The target was the YopX protein domain-containing protein from Campylobacter concisus.

Target sequence: MTTQEKIDIIKFYDEGREIEIRCKDSDNAWSKYDNNLCGDFDFRAFEYRINPRKFKVGDVVISKKLEGKILYQHAIETIDDIRIDFYIVNAGSRLPFESEDKFIKINEVLWYFESLGQDGYWKKTNIRMSFLEAKKEFESDESVLRYEPIYAMGFRLKEQQ

Starting binder: QKIDIVVNRYKDGDRDIGVVEVDLDDFDKDGDTYEGEFDAEDLDLDDDDGLTIIIYINDDGEVEVEVESDDKDYSSYASRIDDNIIVIVLKEN

Folding the sequences together gives this model.
Amino acid sequence: MTTQEKIDIIKFYDEGREIEIRCKDSDNAWSKYDNNLCGDFDFRAFEYRINPRKFKVGDVVISKKLEGKILYQHAIETIDDIRIDFYIVNAGSRLPFESEDKFIKINEVLWYFESLGQDGYWKKTNIRMSFLEAKKEFESDESVLRYEPIYAMGFRLKEQQ
Amino acid sequence: QKIDIVVNRYKDGDRDIGVVEVDLDDFDKDGDTYEGEFDAEDLDLDDDDGLTIIIYINDDGEVEVEVESDDKDYSSYASRIDDNIIVIVLKEN
Repeated sequence: MTTQEKIDIIKFYDEGREIEIRCKDSDNAWSKYDNNLCGDFDFRAFEYRINPRKFKVGDVVISKKLEGKILYQHAIETIDDIRIDFYIVNAGSRLPFESEDKFIKINEVLWYFESLGQDGYWKKTNIRMSFLEAKKEFESDESVLRYEPIYAMGFRLKEQQ
Repeated sequence: QKIDIVVNRYKDGDRDIGVVEVDLDDFDKDGDTYEGEFDAEDLDLDDDDGLTIIIYINDDGEVEVEVESDDKDYSSYASRIDDNIIVIVLKEN
């Protein structure tokens, strides 16, 4: 670990982020670091990391329970910050870590897309597709000026067979 | 049956979704065709004329739509997303 990485670990702990600890050069499982129980940071004897989370700042997520439903304003959440036991999402709302498995990134689900042609008309895709599939289809097509997901028609999970 | 008419608008680079819920029973039915007329204000549209929405529902429940306005040209498309929910998207061309 660099000096800056060590400084960042200490800073994140002071800011209330969950830090994990294990013996250096070991296959031991990561455990929660607590200064009162584990002692002061000792980077010669231990490894430390920020508790890895499913989502990162900037990810755009949606609840899996909304599959196939009309999506209204604010149904789609952007991860704005990560705190000790929750994400901060749109408008400062909290998303607890224990709920993170109920959410999925919007680029990992299937949407209907709409596209604007050079003829000035919008068209809907016949099937739902991922953002990656839409990029592949529409960005190679010179007749398409822009394309966007149709959030109002809802999404499907890829493994819903 | 309830129908949600979704008006996709772009205001200052932001996507805005207006949703107007209507009842299919208020449409004039002729066979598989349902015709309804709407004031532009009711759909939160900037249109000097009303809109005529024509919905086609086949025996399998599949939905198609046409939209007519004397003032503006629209792209429209529809999908059934639930047994009780039809979504119609209107986009000004």

All structures and outcomes described here were predicted by computation, and none was measured.

## Position 15, arginine to glutamine

The R15Q variant, modelled in complex with the target, was seemingly a stronger binder than the starting design. In the binder's second strand, Arg15 had formed a salt bridge with target Glu148 and a hydrogen bond to the Pro149 backbone. Gln15 gave up the bridge, kept the bond, rested against target Tyr151 and hydrogen-bonded through its backbone to target Gln73. Binder Tyr10 also gained a hydrogen bond to target Glu114. The new contacts apparently outweighed the lost charge pair, and this candidate became the current lead.

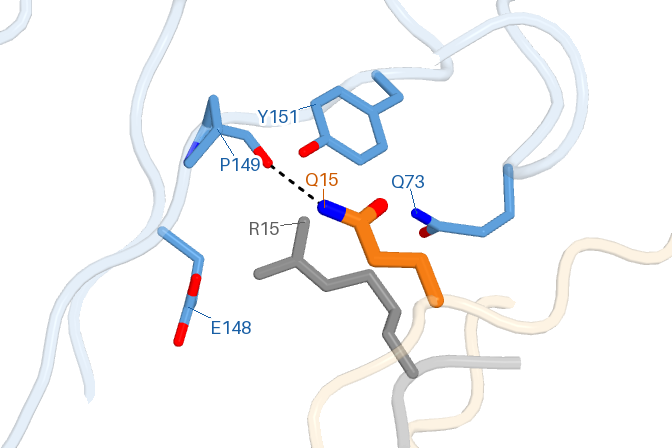
R15Q near target Gln73, Glu148, Pro149 and Tyr151, with the old side chain in gray, the new one in orange and target residues in blue. Each close-up shows one of several predicted models, with close polar atoms joined by dashes; a bond that most other predictions lack is treated as absent in the text.

## Position 87, valine to methionine

The V87M variant was predicted to bind the target worse than the current lead. Like valine, Met87 in the eighth strand lay against target Ile70, Ala152 and Met153, but binder Ser79 and Ile81 both lost contact with Met153. The longer side chain may have crowded its neighbours without reaching anything new. Valine stayed.

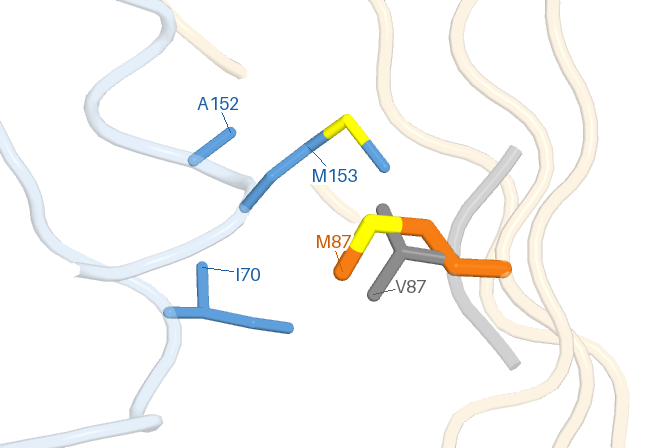
V87M beside target Ile70, Ala152 and Met153.

## Position 77, tyrosine to glycine

What Y77G did to predicted binding was weaken it sharply. From the seventh strand, Tyr77 had hydrogen-bonded to target Glu114 and nestled among Glu114, Trp122, Lys123, Lys124 and Ile150. With glycine, the complex could not be modelled reliably. Losing the ring and its hydroxyl probably removed a central anchor, and glycine may also have loosened the strand. Tyrosine was retained.

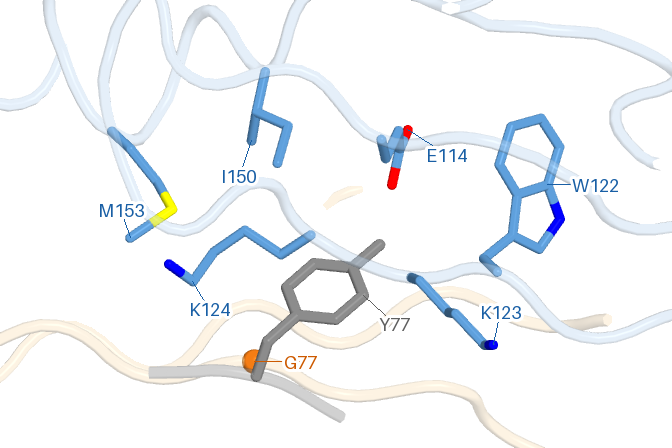
Y77G with target Glu114, Trp122, Lys123, Lys124, Ile150 and Met153.

## Position 75, serine to tyrosine

Bearing the S75Y substitution, the binder was expected to bind far less strongly. Ser75, in the same strand, had sat against target Trp122 and hydrogen-bonded to its backbone. The variant yielded no dependable binding arrangement, perhaps because a bulky ring could not reproduce that close approach. The substitution was dropped.

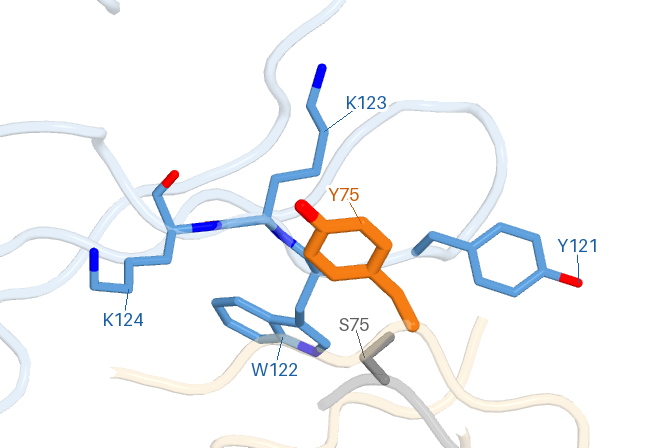
S75Y, laid onto the earlier design's pose, near target Tyr121, Trp122, Lys123 and Lys124.

## Position 88, isoleucine to leucine

In the modelled complex, I88L seemed to make a weaker binder. Neither side chain at this eighth-strand position touched the target consistently. Elsewhere, binder Val6 moved from target Ala152 to Ile70, while binder Asp4 and Tyr10 lost their packing against target Ile70 and Glu148, respectively. The effect was presumably indirect, since leucine suits a strand less well than isoleucine does. The current lead was unchanged.

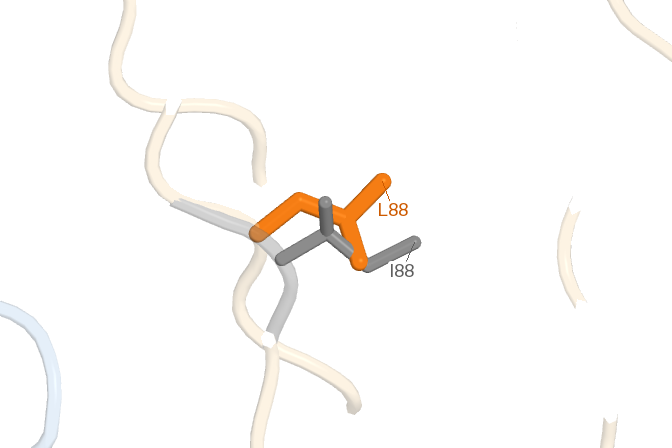
I88L, with no target residue near enough to be drawn.

## Position 6, valine to leucine

The V6L variant was predicted to bind much worse. In the first strand, Val6 had touched target Ala152, whereas Leu6 met Ile70. Binder Asp4 lost target Ile70, and binder Tyr10 lost both its hydrogen bond to Glu114 and its packing against Glu148. A new salt bridge from binder Lys91 to target Glu148 did not compensate. The larger side chain may have shifted how the strand sat, and it was not kept.

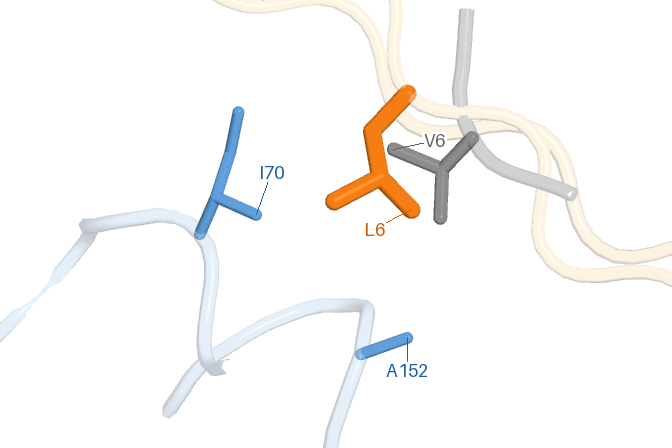
V6L near target Ile70 and Ala152, with the old binder laid onto the new pose.

## Position 81, isoleucine to tyrosine

The computed effect of I81Y was to weaken binding greatly. Ile81, in the seventh strand, had leaned on target Met153, but the tyrosine variant could not be placed on the target with confidence. The ring was plausibly too large for the site, and the candidate was set aside.

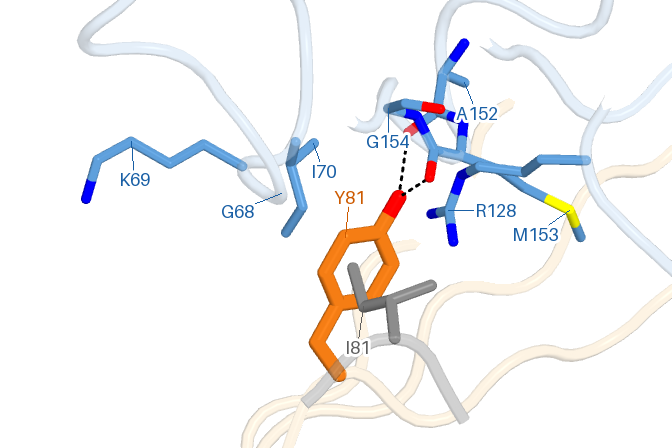
I81Y among target Gly68, Lys69, Ile70, Arg128, Ala152, Met153 and Gly154.

## Position 8, asparagine to phenylalanine

With the N8F substitution, the binder was predicted to hold the target more strongly. Asn8, in the first strand, had only grazed target Glu114. Phe8 instead settled against target Ile70, Tyr72 and Ala152, a largely nonpolar patch well suited to an aromatic ring. Binder Val6 moved from Ala152 to Ile70, which binder Ile85 also reached. Binder Asp4 lost its contact with Ile70, and Tyr10 its hydrogen bond to target Glu114. The added hydrophobic burial probably paid for those losses, and this candidate became the current lead.

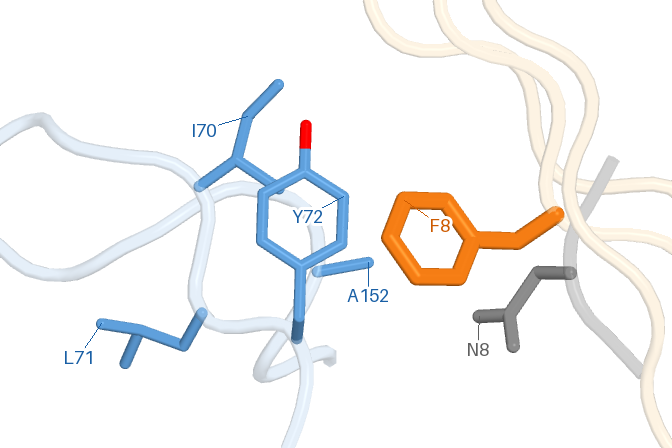
N8F beside target Ile70, Leu71, Tyr72 and Ala152, with the old binder laid onto the new pose.

## Position 8, phenylalanine to isoleucine

Modelled with the target, the F8I variant appeared to be a far weaker binder. Ile8 merely brushed target Ala152 and gave up the ring's contacts with Ile70 and Tyr72. Hydrophobic character alone seemed insufficient without the reach and flat face of phenylalanine, which was retained.

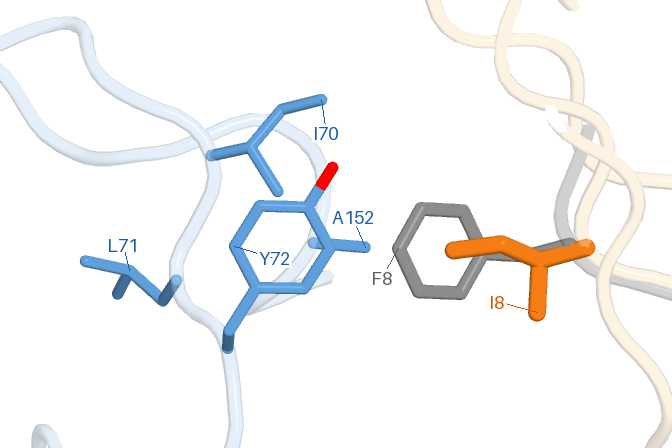
F8I beside target Ile70, Leu71, Tyr72 and Ala152.

## Position 89, valine to alanine

The V89A variant bound the target worse in the prediction. Val89, in the eighth strand, had made light contact with target Glu114, Ile150 and Met153, while alanine kept only a faint touch on Met153. Even loose space-filling may have mattered here, as may valine's preference for strands. Valine stayed.

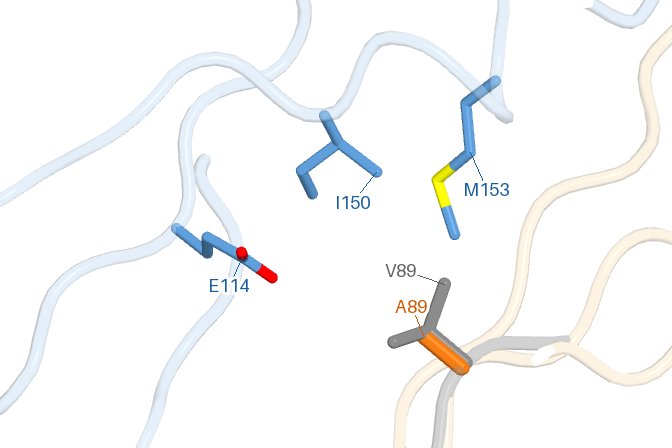
V89A near target Glu114, Ile150 and Met153.

## Position 91, lysine to valine

What K91V did to modelled binding was weaken it severely. Further along the eighth strand, Lys91 had lain against target Trp122 and Glu114 and formed a salt bridge with the latter. No trustworthy complex emerged with valine. It lacked both the charge and the long aliphatic stem, and either loss could have been responsible. Lysine was kept.

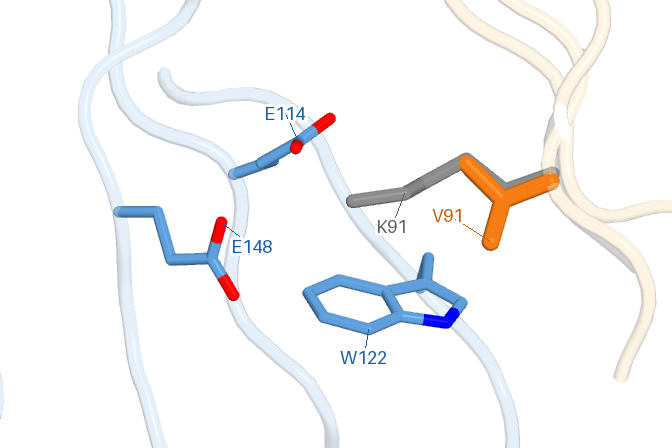
K91V, laid onto the earlier design's pose, near target Glu114, Trp122 and Glu148.

## Position 81, isoleucine to threonine

Bearing the I81T substitution, the binder was predicted to bind far more strongly. In the current lead, Ile81 had contacted target Ile70 and Met153, whereas Thr81 lay against Lys69 and Ile70. The adjacent binder loop residue, Asp82, now met target Gly68, made a backbone-to-backbone hydrogen bond with it and formed a salt bridge with target Arg156. The smaller, still beta-branched side chain probably let the two loops close together, so much of the gain may have come through its neighbour. This candidate became the current lead.

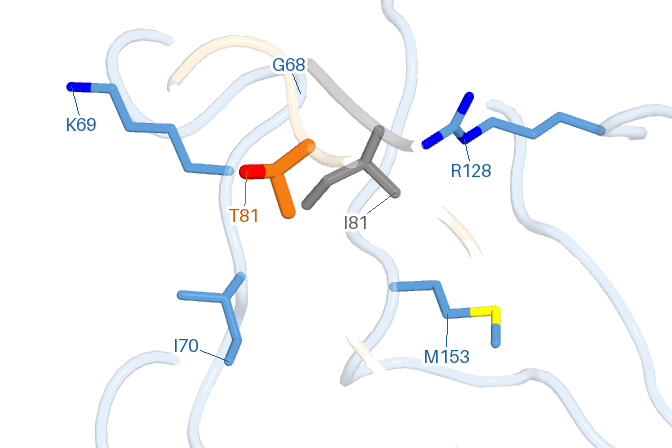
I81T among target Gly68, Lys69, Ile70, Arg128 and Met153.

## Position 75, serine to phenylalanine

The S75F variant looked like a much weaker binder when modelled. Phe75 touched target Trp122, Lys123 and Lys124 but lacked serine's hydrogen bond to the Trp122 backbone. Binder Tyr77 gained target Met153 while losing its packing against Glu114, Trp122 and Lys123. The new ring seemed to displace that anchor, which would also account for the result with tyrosine at 75. Serine remained.

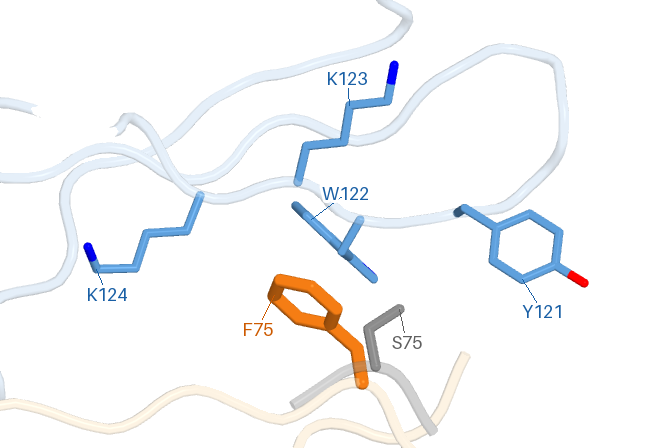
S75F near target Tyr121, Trp122, Lys123 and Lys124.

## Position 81, threonine to aspartate

The T81D variant was expected to bind worse than the current lead. Asp81 traded contacts with target Lys69 and Ile70 for salt bridges with Arg128 and Arg156, and binder Asn93 picked up target Gly120. However, binder Asp82 lost its own bridge to Arg156, along with its hydrogen bond and packing at Gly68. The adjacent aspartates may have competed for the arginine, undoing the fit between the loops. Threonine was kept.

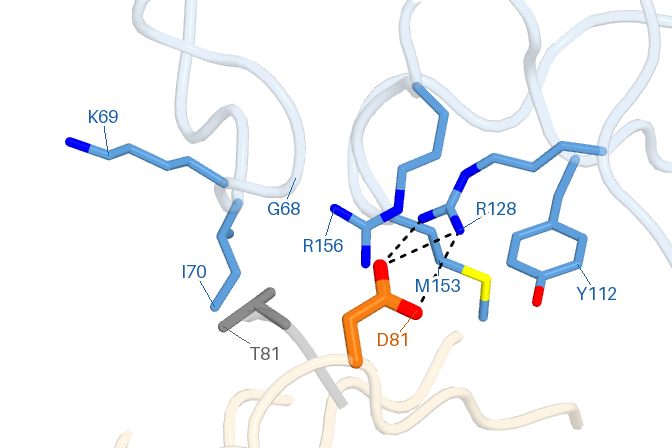
T81D among target Gly68, Lys69, Ile70, Tyr112, Arg128, Met153 and Arg156.

## Position 8, phenylalanine to valine

The predicted effect of F8V was a large drop in binding. Where Phe8 had spanned target Ile70, Tyr72 and Ala152, valine only skimmed Ala152. Like isoleucine, it appeared too short to cover the patch, and it was not adopted.

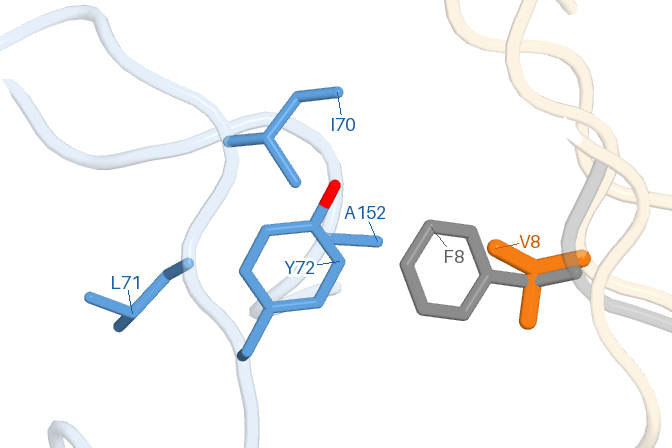
F8V beside target Ile70, Leu71, Tyr72 and Ala152.

## Position 6, valine to alanine

Carrying V6A, the binder was computed to bind with about the same strength. Val6 had rested on target Ile70, which alanine scarcely reached. That contact seemed dispensable, perhaps because binder Phe8, Thr81 and Val87 also covered Ile70. With no clear gain, the current lead kept valine.

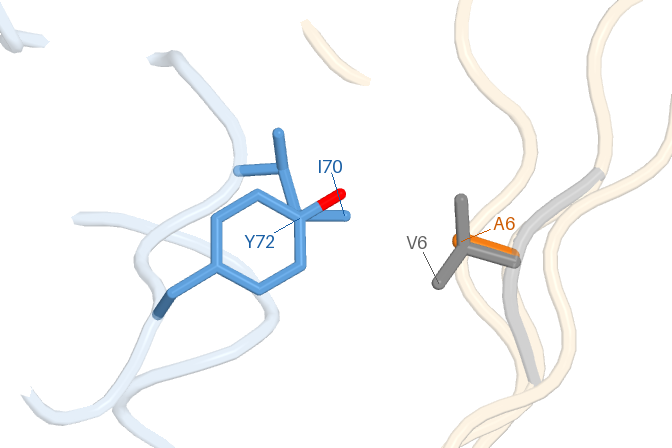
V6A near target Ile70 and Tyr72.

## Position 8, phenylalanine to alanine

The F8A variant was, by prediction, a far weaker binder. Without the ring against target Ile70, Tyr72 and Ala152, the binder's placement became uncertain. This agreed with the isoleucine and valine results in suggesting that the patch needed a large side chain. Phenylalanine stayed.

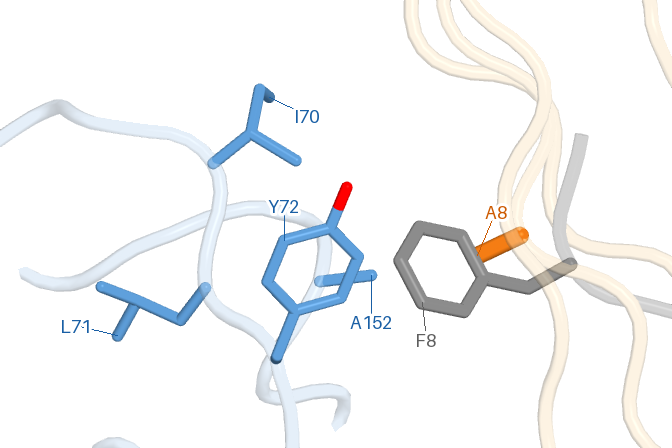
F8A beside target Ile70, Leu71, Tyr72 and Ala152.

## Position 37, glutamate to aspartate

The E37D variant was predicted to bind about as well as the current lead. Neither residue at this fourth-strand position had any lasting contact with the target, so shortening the side chain while keeping its charge probably mattered little. The substitution was not carried forward.

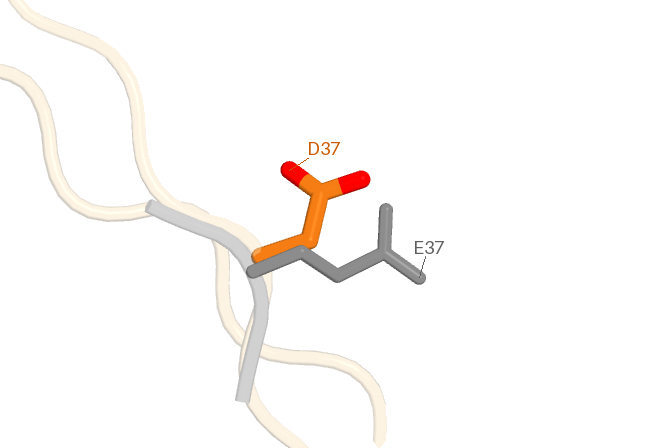
E37D, with no target residue near enough to be drawn.

## The resulting design and the target's preferences

The best design overall combined R15Q, N8F and I81T. Its interface was modelled with confidence, and it was predicted to bind far better than the starting binder.

Final binder: QKIDIVVFRYKDGDQDIGVVEVDLDDFDKDGDTYEGEFDAEDLDLDDDDGLTIIIYINDDGEVEVEVESDDKDYSSYASRTDDNIIVIVLKEN

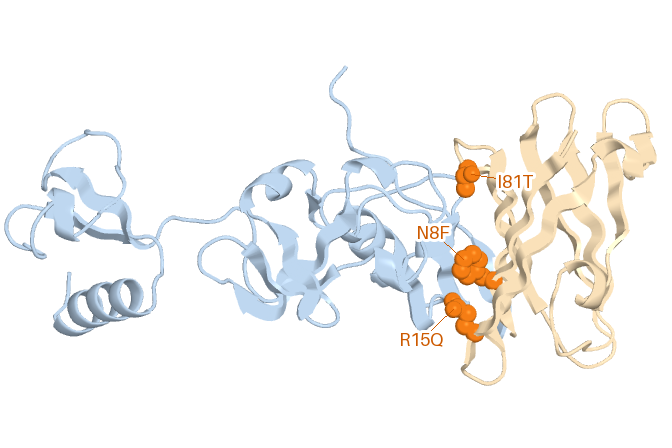
The whole final complex, with the target in pale blue, the binder in pale orange and side chains that differ from the start as orange spheres.

The predictions favored a binder that covered three areas. Around target Glu114 and Trp122, they favored tyrosine at binder position 77 for packing and hydrogen bonding, a long, positively charged lysine at 91, and a small serine at 75 to bond with the target backbone. Over target Ile70, Tyr72, Ala152 and Met153, they favored a large aromatic ring at 8, supported by compact valines at 87 and 89. At the target's Gly68 loop, they favored threonine at 81, with Asp82 free to meet Gly68 and Arg156. Glutamine was preferred to arginine at 15, although it made no steady contact in the final model.

The predictions disfavored added bulk at 6, 75, 81 and 87, smaller side chains at 8, 77, 89 and 91, and leucine at 88. Alanine at 6 and aspartate at 37 were tolerated. New salt bridges or ring contacts did not improve predicted binding when they came at the expense of neighbouring anchors such as Asp82 and Tyr77.